The target is a stress-response A/B barrel domain-containing protein from Chloroflexota.

Target sequence: MIRHIFLGKARAEATPEQLEELCAAWRSLVGQVPGLRSLVAGRNISPRDQQYTVALVADLDDMEAWERYMQHPAHVAISQRLTSKLIQSDGRAMVQLVMEGQ

Starting nanobody, numbered sequentially along the chain: EVQLVESGGGLVQPGGSLRLSCAASGRTSGLILMAWYRQAPGKGRELVAGIFLSFDTDYADSVKGRFTISRDNAKNTLYLQMNSLRPEDTAVYYCAAERRIKDVNNIFAESSFSYWGQGTLVTVSS

Here is the predicted structure of the unmutated complex.
Amino acid sequence: MIRHIFLGKARAEATPEQLEELCAAWRSLVGQVPGLRSLVAGRNISPRDQQYTVALVADLDDMEAWERYMQHPAHVAISQRLTSKLIQSDGRAMVQLVMEGQ
Amino acid sequence: EVQLVESGGGLVQPGGSLRLSCAASGRTSGLILMAWYRQAPGKGRELVAGIFLSFDTDYADSVKGRFTISRDNAKNTLYLQMNSLRPEDTAVYYCAAERRIKDVNNIFAESSFSYWGQGTLVTVSS
């Protein structure tokens, strides 16, 4: 199993409501993308560090499922139309982790 | 499953304004795409404006600067504010909604929408 983690820094003009809609859009991908097992997304509530203001954690079957996720029409539309408007292009980070026994 | 009901159509003079509403009812959660389409006499149905979630909008060139699409998720209602109306805006206006993006190159394509209203007539005439 692969755990995909994305962190993003909101643009100054992005509102908390818009960021919550983006997170809801990310969560809606579960059930649309084959091999996407779960997706958690939300705004950063840390009192200590706000370098990133939103995050998502997605669990996928394998790296092939991760490629399908990245290329899926719904994910691409979210990235091109929403993430690009709300999240700083130079304020993004992502990793994929191999999860034990999956 | 989802019902869409348009209202606000009518007769208006050139240069006038109308506001269309589309109330969504039933299983309305997850309707990430909404749009207004119109069909003028003797023409095919064409996109007027689309909205992805509540803030990502797209407009037909013929209505840019005159029409504004918006939605209120709390009320499950889509709006179209139409200003500076012209006779060529005369058409039946349809509300459409969808849960899934089916064509990444044209997310508001007519074939993308599973749910349609019955339409409301707008007539712009002196």
């Amino acid at each position: 199993m692969i755990r995909h983690i994305f962190l993003g820094k909101a643009r100054a003009e992005a509102t908390p409501e818009q960021l919550e809609e983006l997170c809801a859009a990310w969560r809606s991908l579960v059930g649309q993308v084959p091999g996407l097992r779960s997706l958690v997304a939300g705004r950063n509530i840390s009192p200590r560090d706000q370098q990133y203001t939103v995050a998502l954690v997605a669990d996928l079957d394998d790296m092939e499922a991760w490629e399908r996720y990245m290329q899926h029409p719904a994910h691409v539309a979210i990235s091109q139309r929403l993430t690009s408007k709300l999240i700083q292009s130079d304020g993004r980070a992502m990793v994929q982790l191999v999860m034990e026994g999956q | 499953e989802v019902q869409l009901v348009e209202s606000g159509g009518g007769l208006v003079q050139p240069g006038g304004s109308l506001r269309l509403s589309c109330a969504a009812s039933g299983r309305t959660s997850g309707l990430i795409l909404m749009a207004w389409y119109r069909q003028a006499p003797g023409k095919g149905r064409e996109l007027v404006a689309g909205i992805f979630l509540s803030f990502d909008t797209d407009y037909a060139d013929s209505v840019k600067g005159r029409f504004t699409i918006s939605r209120d998720n709390a009320k499950n209602t889509l709006y179209l504010q139409m200003n500076s109306l012209r006779p060529e805006d005369t058409a039946v206006y349809y509300c459409a909604a969808e849960r899934r993006i089916k064509d990444v190159n044209n997310i508001f394509a007519e074939s993308s929408f599973s749910y349609w209203g019955q339409g409301t007539l707008v007539t712009v005439s002196s």

All structures and binding outcomes here are computed rather than measured, so they may be mistaken.

## Step 1: Ser54 and Phe55

Two mutations go into the binder's CDR2: serine 54 to aspartate and phenylalanine 55 to asparagine. Ser54 hydrogen-bonds to target Glu21, while Phe55 lies against target Gln18, Glu21, Leu82 and Leu86.

The pair is predicted to diminish binding, so the starting design remains the current lead. The model cannot place the variant reliably. Aspartate may repel Glu21, and asparagine would cover the leucines poorly, but the two effects cannot be separated.

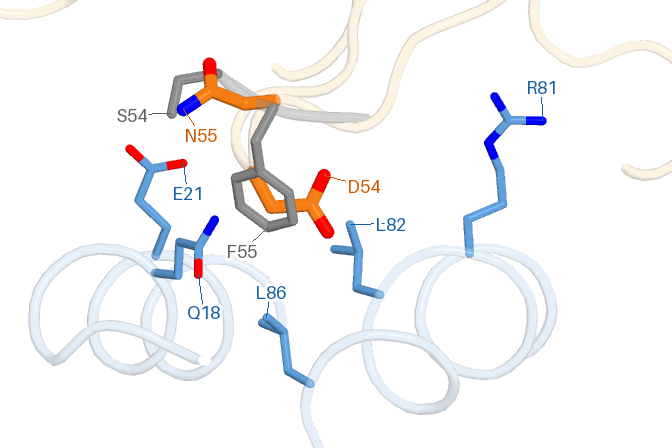
Serine 54 to aspartate and phenylalanine 55 to asparagine, overlaid on the earlier pose, with old side chains gray, new ones orange, and target residues including Glu21, Leu82 and Leu86 blue. Here and below, any dashes link polar atoms that lie close in one sampled model; the text goes by what most predictions agree on, which may be fewer bonds.

## Step 2: Phe55 and Arg100

This step changes phenylalanine 55 to leucine and, in CDR3, arginine 100 to lysine. The ring covers the target patch around Leu82 and Leu86, and the arginine rests on target Gln32.

The variant comes out behind in the prediction, with no dependable bound structure. Both mutations are conservative, and either the smaller hydrophobe or the altered cation could be responsible.

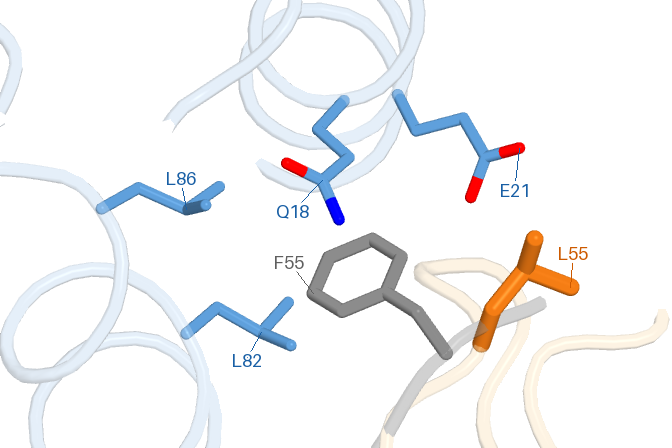
Phenylalanine 55 to leucine, superimposed on the earlier pose beside target Gln18, Glu21, Leu82 and Leu86.

## Step 3: Ile107

The mutation is isoleucine 107 to tryptophan, at a CDR3 position that leans on target Arg81.

By the model, this variant is less likely to bind. Its contacts are uncertain, but the indole may be too bulky for the space beside Arg81, which the binder's Phe52 and Asp56 also touch.

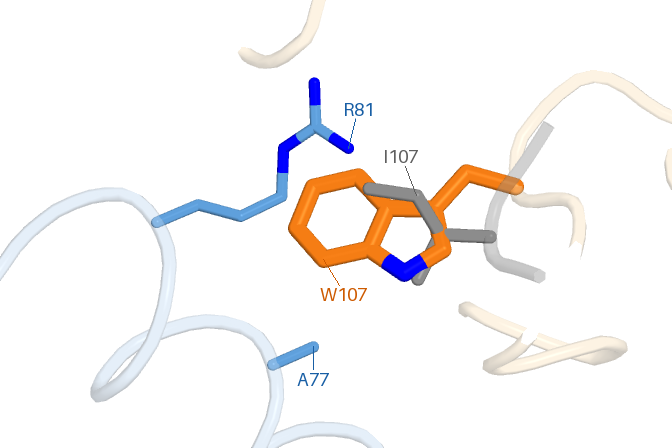
Isoleucine 107 to tryptophan, with target Ala77 and Arg81.

## Step 4: Ile101

Also in CDR3, this step takes isoleucine 101 to tryptophan. The isoleucine sits against Ala74 and Ala77 on a target helix.

The mutation is predicted to diminish binding, and no trustworthy complex emerges. Alanines let a partner come close to the helix backbone, so a large ring here might hold the rest of the loop away.

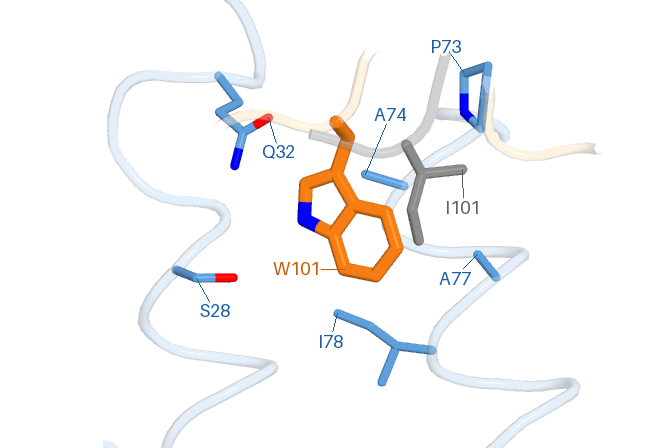
Isoleucine 101 to tryptophan, among target residues including Pro73, Ala74, Ala77 and Ile78.

## Step 5: Asp56 and Arg100

Aspartate 56 to arginine is paired with arginine 100 to tyrosine. Asp56, in CDR2, forms salt bridges with target Arg81 and Lys85, and Arg100 touches target Gln32.

In the prediction the pair comes out behind, and its placement is unresolved. The charge reversal is a plausible cause, since it would replace the salt bridges with repulsion, though the tyrosine may contribute too.

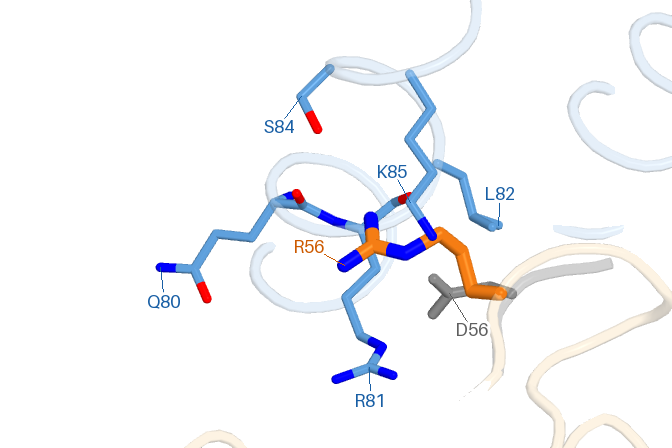
Aspartate 56 to arginine, laid over the earlier pose near target Arg81, Leu82 and Lys85.

## Step 6: Asp58 and Phe108

The mutations are aspartate 58 to serine in CDR2 and phenylalanine 108 to isoleucine in CDR3. Each original residue only grazes target Arg81.

The model rates this variant less likely to bind and finds no convincing arrangement for it. Such marginal contacts do not explain the result. Weaker long-range attraction to Arg81 or altered support for CDR3 is possible.

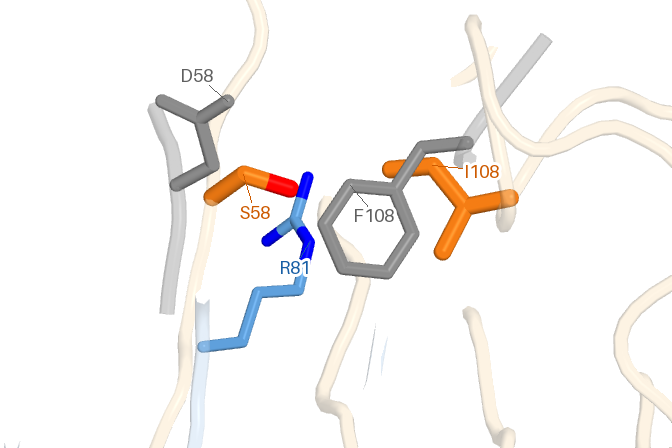
Aspartate 58 to serine and phenylalanine 108 to isoleucine, shown with target Arg81.

## Step 7: Phe55

A single mutation, phenylalanine 55 to tyrosine, adds a hydroxyl to the ring that meets target Gln18, Glu21, Leu82 and Leu86.

Tyrosine comes out behind in the prediction. There is no reliable structure to inspect, but burying a hydroxyl near the leucines without a hydrogen-bond partner could be costly.

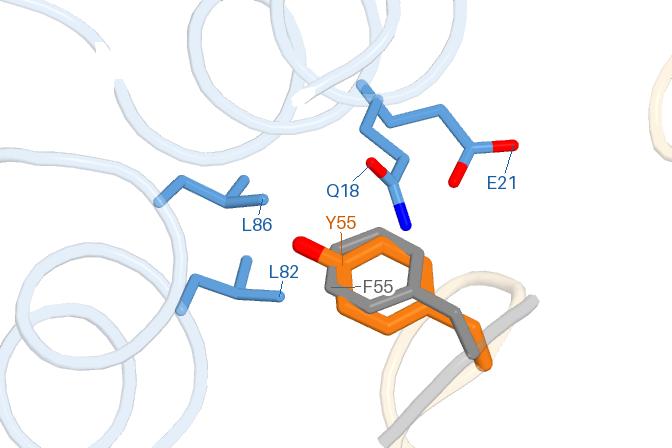
Phenylalanine 55 to tyrosine, next to target Gln18, Glu21, Leu82 and Leu86.

## Step 8: Phe55

Changing phenylalanine 55 to arginine puts a long, positive side chain where the ring touches both target Glu21 and the leucine pair.

This is predicted to diminish binding, and the bound geometry is left uncertain. Arginine could in principle pair with Glu21, but that may not repay the loss of nonpolar cover over Leu82 and Leu86.

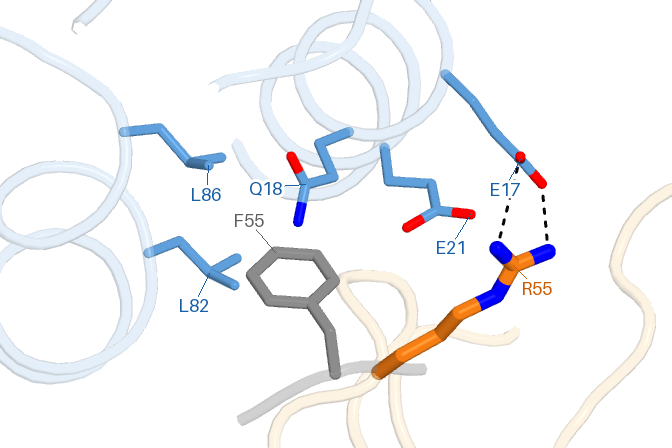
Phenylalanine 55 to arginine, with target Glu17, Gln18, Glu21, Leu82 and Leu86.

## Step 9: Ile101

This step mutates isoleucine 101 to glutamate, at the contact with target Ala74 and Ala77.

The variant is less likely to bind, by the model, which does not settle on a docked position. Alanine methyl groups offer a carboxylate nothing in exchange for the water it must shed, a likely source of the penalty. The starting design is still the current lead.

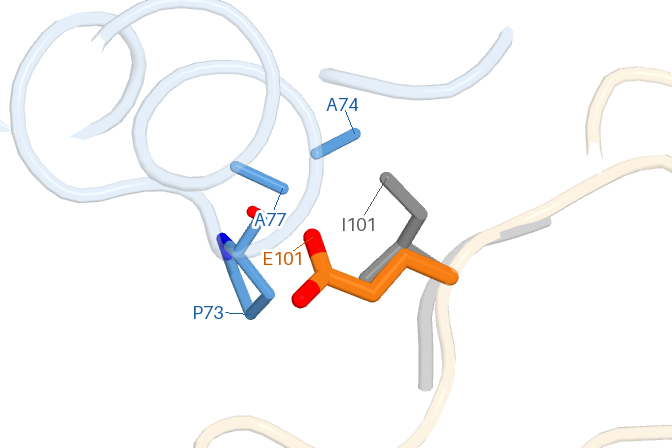
Isoleucine 101 to glutamate, overlaid on the earlier pose by target Pro73, Ala74 and Ala77.

## Step 10: Val104

In CDR3, the mutation is valine 104 to proline. The valine contacts target Pro73 and Val76, near the start of a helix.

Proline is predicted to boost binding greatly, and this variant becomes the current lead. Pro104 keeps the valine's partners and also reaches target Ala77. Its compact ring probably suits this shallow nonpolar surface, and its restricted backbone may hold CDR3 in a shape that fits the target.

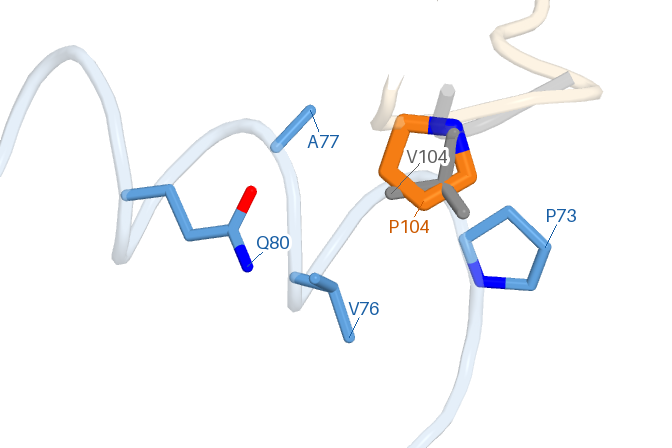
Valine 104 to proline, with target Pro73, Val76, Ala77 and Gln80.

## Step 11: Phe55

With Pro104 in place, this step changes phenylalanine 55 to glutamine. In the current lead, the ring touches target Gln18, Glu21, Leu82, Lys85 and Leu86.

Glutamine comes out far behind in the prediction and is dropped. The variant cannot be positioned with confidence. As with tyrosine and arginine, a polar group seems poorly matched to the leucine patch.

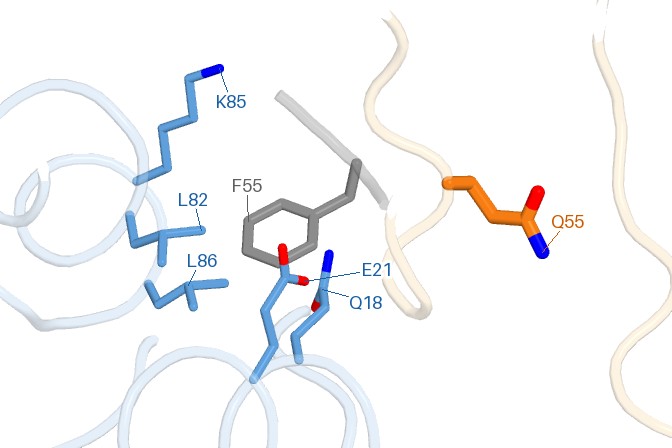
Phenylalanine 55 to glutamine, beside target Gln18, Glu21, Leu82, Lys85 and Leu86.

## Step 12: Leu53 and Phe55

Leucine 53 to methionine and phenylalanine 55 to isoleucine enter CDR2 together. Leu53 contacts target Glu21, Ala25 and Leu82, while Phe55 spans Gln18, Glu21, Leu82, Lys85 and Leu86.

The double mutant is more likely to bind, by the model, and both mutations join Pro104 in the current lead. Met53 touches Glu21 and Ala25, Ile55 touches only Leu82, and the binder's Asp56 loses its contact with Leu82. These reduced contacts do not explain the gain. Flexible methionine and compact isoleucine may let the loop settle with less strain while staying nonpolar, but neither can be credited alone.

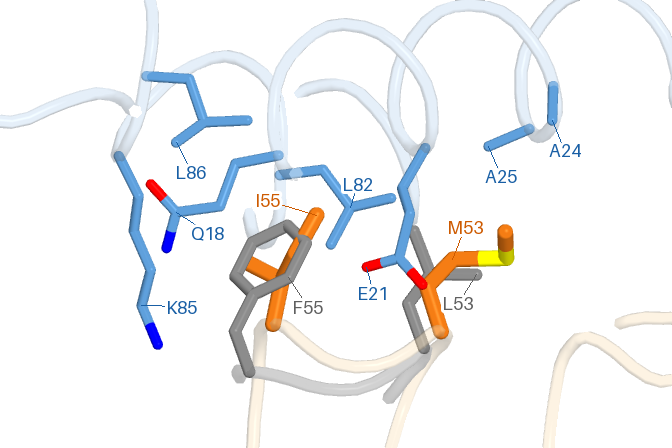
Leucine 53 to methionine and phenylalanine 55 to isoleucine, with target residues including Glu21, Ala25, Leu82 and Leu86.

## Step 13: Phe52

The mutation is phenylalanine 52 to leucine. This CDR2 ring lies across target Ala77, Ile78, Arg81 and Leu82.

It is predicted to diminish binding sharply and is not kept. Leu52 retains Arg81 and Leu82 but no longer reaches Ala77 or Ile78, and the binder's Pro104 loses touch with target Val76 and Ala77. The ring appears both to fill space along the helix and to help seat CDR3.

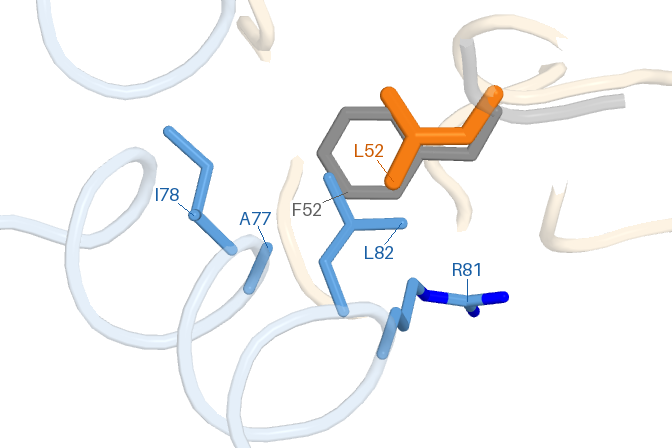
Phenylalanine 52 to leucine, with target Ala77, Ile78, Arg81 and Leu82.

## Step 14: Ile107

This step takes isoleucine 107 to threonine, putting a smaller, polar residue at the contact with target Arg81.

By the model, the variant is far less likely to bind, so Ile107 stays. Thr107 forms a hydrogen bond to Arg81 in place of the packing. That bond must compete with water and is probably worth less than a snug nonpolar fit against the arginine.

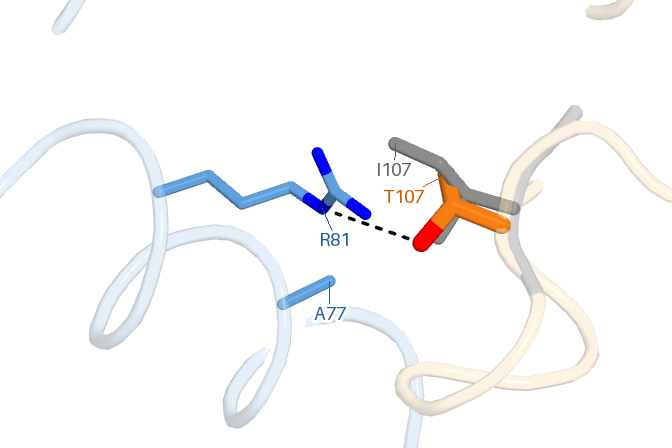
Isoleucine 107 to threonine, near target Ala77 and Arg81.

## Step 15: Ile101

Here the mutation is isoleucine 101 to threonine. In the current lead, Ile101 covers target Pro73, Ala74 and Ala77.

The prediction puts this variant far behind. Thr101 holds only Ala77, and a new contact between the binder's Ile55 and target Leu86 does not make up the difference. Together with tryptophan and glutamate, this suggests that the site needs a medium-sized hydrophobe.

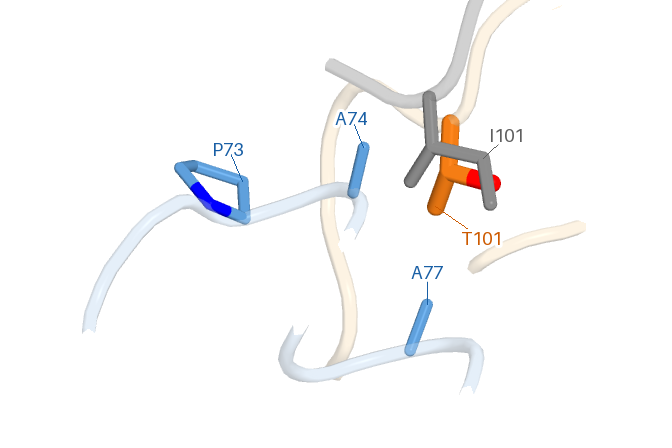
Isoleucine 101 to threonine, facing target Pro73, Ala74 and Ala77.

## Step 16: Ile32

In CDR1, this step changes isoleucine 32 to leucine. The isoleucine makes only glancing contact with target Ser28.

Leucine comes out ahead in the prediction and is added to the current lead. Leu32 rests against target Ala25. The two residues are the same size, but leucine branches farther from the backbone, which probably brings a methyl group within reach of the helix.

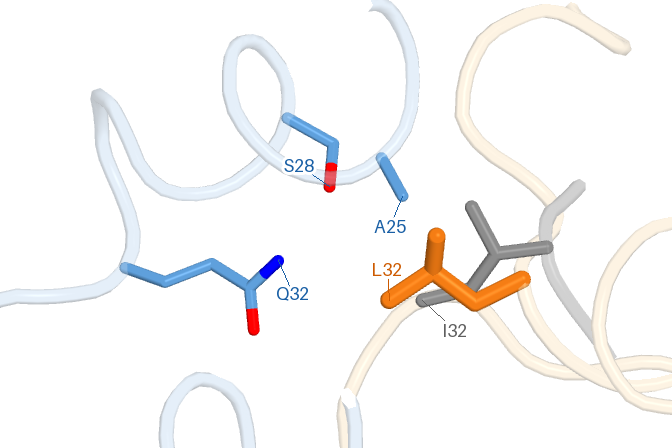
Isoleucine 32 to leucine, with target Ala25, Ser28 and Gln32.

## Step 17: Phe52

Phenylalanine 52 to leucine is now tested with Leu32 present. The ring still contacts target Ala77, Ile78, Arg81 and Leu82.

Again the mutation is predicted to diminish binding, and Phe52 is retained. Leu52 gives up Ala77 and Ile78, although the binder's Ile55 gains contact with target Glu21. Seeing the same loss in two backgrounds supports the idea that the ring's reach matters.

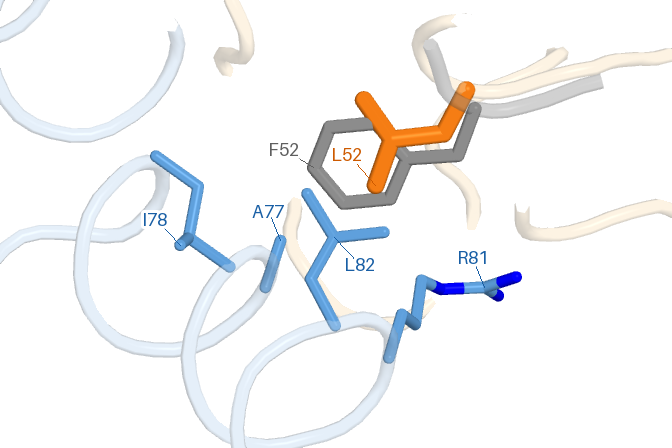
Phenylalanine 52 to leucine, alongside target Ala77, Ile78, Arg81 and Leu82.

## Step 18: Arg100

The mutation is arginine 100 to phenylalanine, where CDR3 meets Gln32 in a target loop.

Predicted binding is essentially unchanged, and the current lead keeps Arg100. Phe100 lies against Gln32 as the arginine does, so the contact seems not to need a positive charge. This hints that the partner mutations matter more in steps 2 and 5, although lysine and tyrosine are not tested alone here.

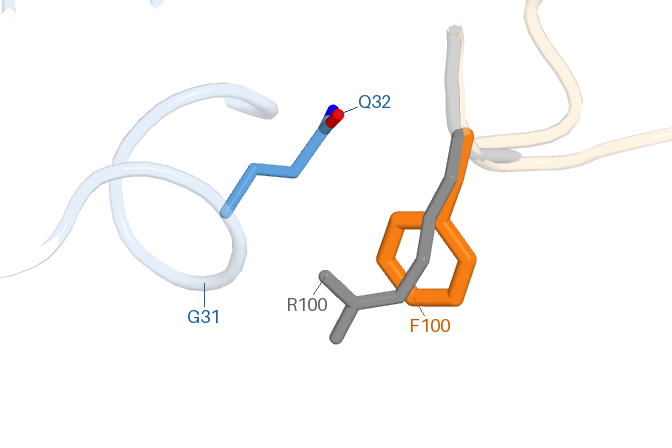
Arginine 100 to phenylalanine, with target Gly31 and Gln32.

## The resulting design

The best design in the series is the one from step 16. It carries isoleucine 32 to leucine, leucine 53 to methionine, phenylalanine 55 to isoleucine and valine 104 to proline. It comes out far ahead of the start in the prediction, and its interface is modelled with confidence.

Final sequence: EVQLVESGGGLVQPGGSLRLSCAASGRTSGLLLMAWYRQAPGKGRELVAGIFMSIDTDYADSVKGRFTISRDNAKNTLYLQMNSLRPEDTAVYYCAAERRIKDPNNIFAESSFSYWGQGTLVTVSS

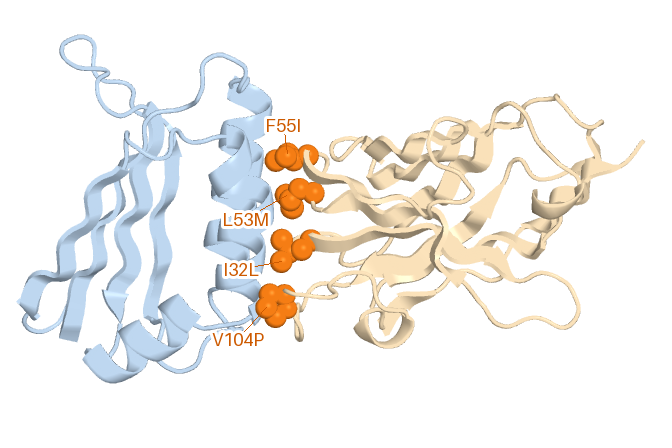
The whole final complex, with the target pale blue, the binder pale orange and side chains that differ from the start as orange spheres.

## What the predictions favor

The predictions favor a binder that lays closely fitted nonpolar side chains along the target's helices. Binder position 52 does better with phenylalanine, which spans target Ala77, Ile78, Arg81 and Leu82, than with the shorter leucine. Positions 101 and 107 favor isoleucine, the first over target Pro73, Ala74 and Ala77 and the second against Arg81. Proline at 104, on target Pro73, Val76 and Ala77, gives the largest predicted gain of any step, and leucine at 32 adds contact with target Ala25.

Position 55, beside target Leu82, appears to need a nonpolar residue, though that alone is no guarantee. Isoleucine comes out ahead when paired with Met53, while leucine comes out behind when paired with Lys100.

Polar contacts flank this core. The binder's Ser54 and framework Asn73 hydrogen-bond to target Glu21, and its Asp56 forms salt bridges with target Arg81 and Lys85. These look worth keeping, although none is mutated alone. Position 100 accepts either arginine or phenylalanine.

The predictions argue against polar or charged residues at 55 and 101, threonine at 107, and tryptophan at 101 or 107. Less certainly, because the evidence comes from paired mutations, they also disfavor placing like charges opposite target Glu21 or Arg81 and Lys85, and treating the binder's peripheral Asp58 and Phe108 as free to change.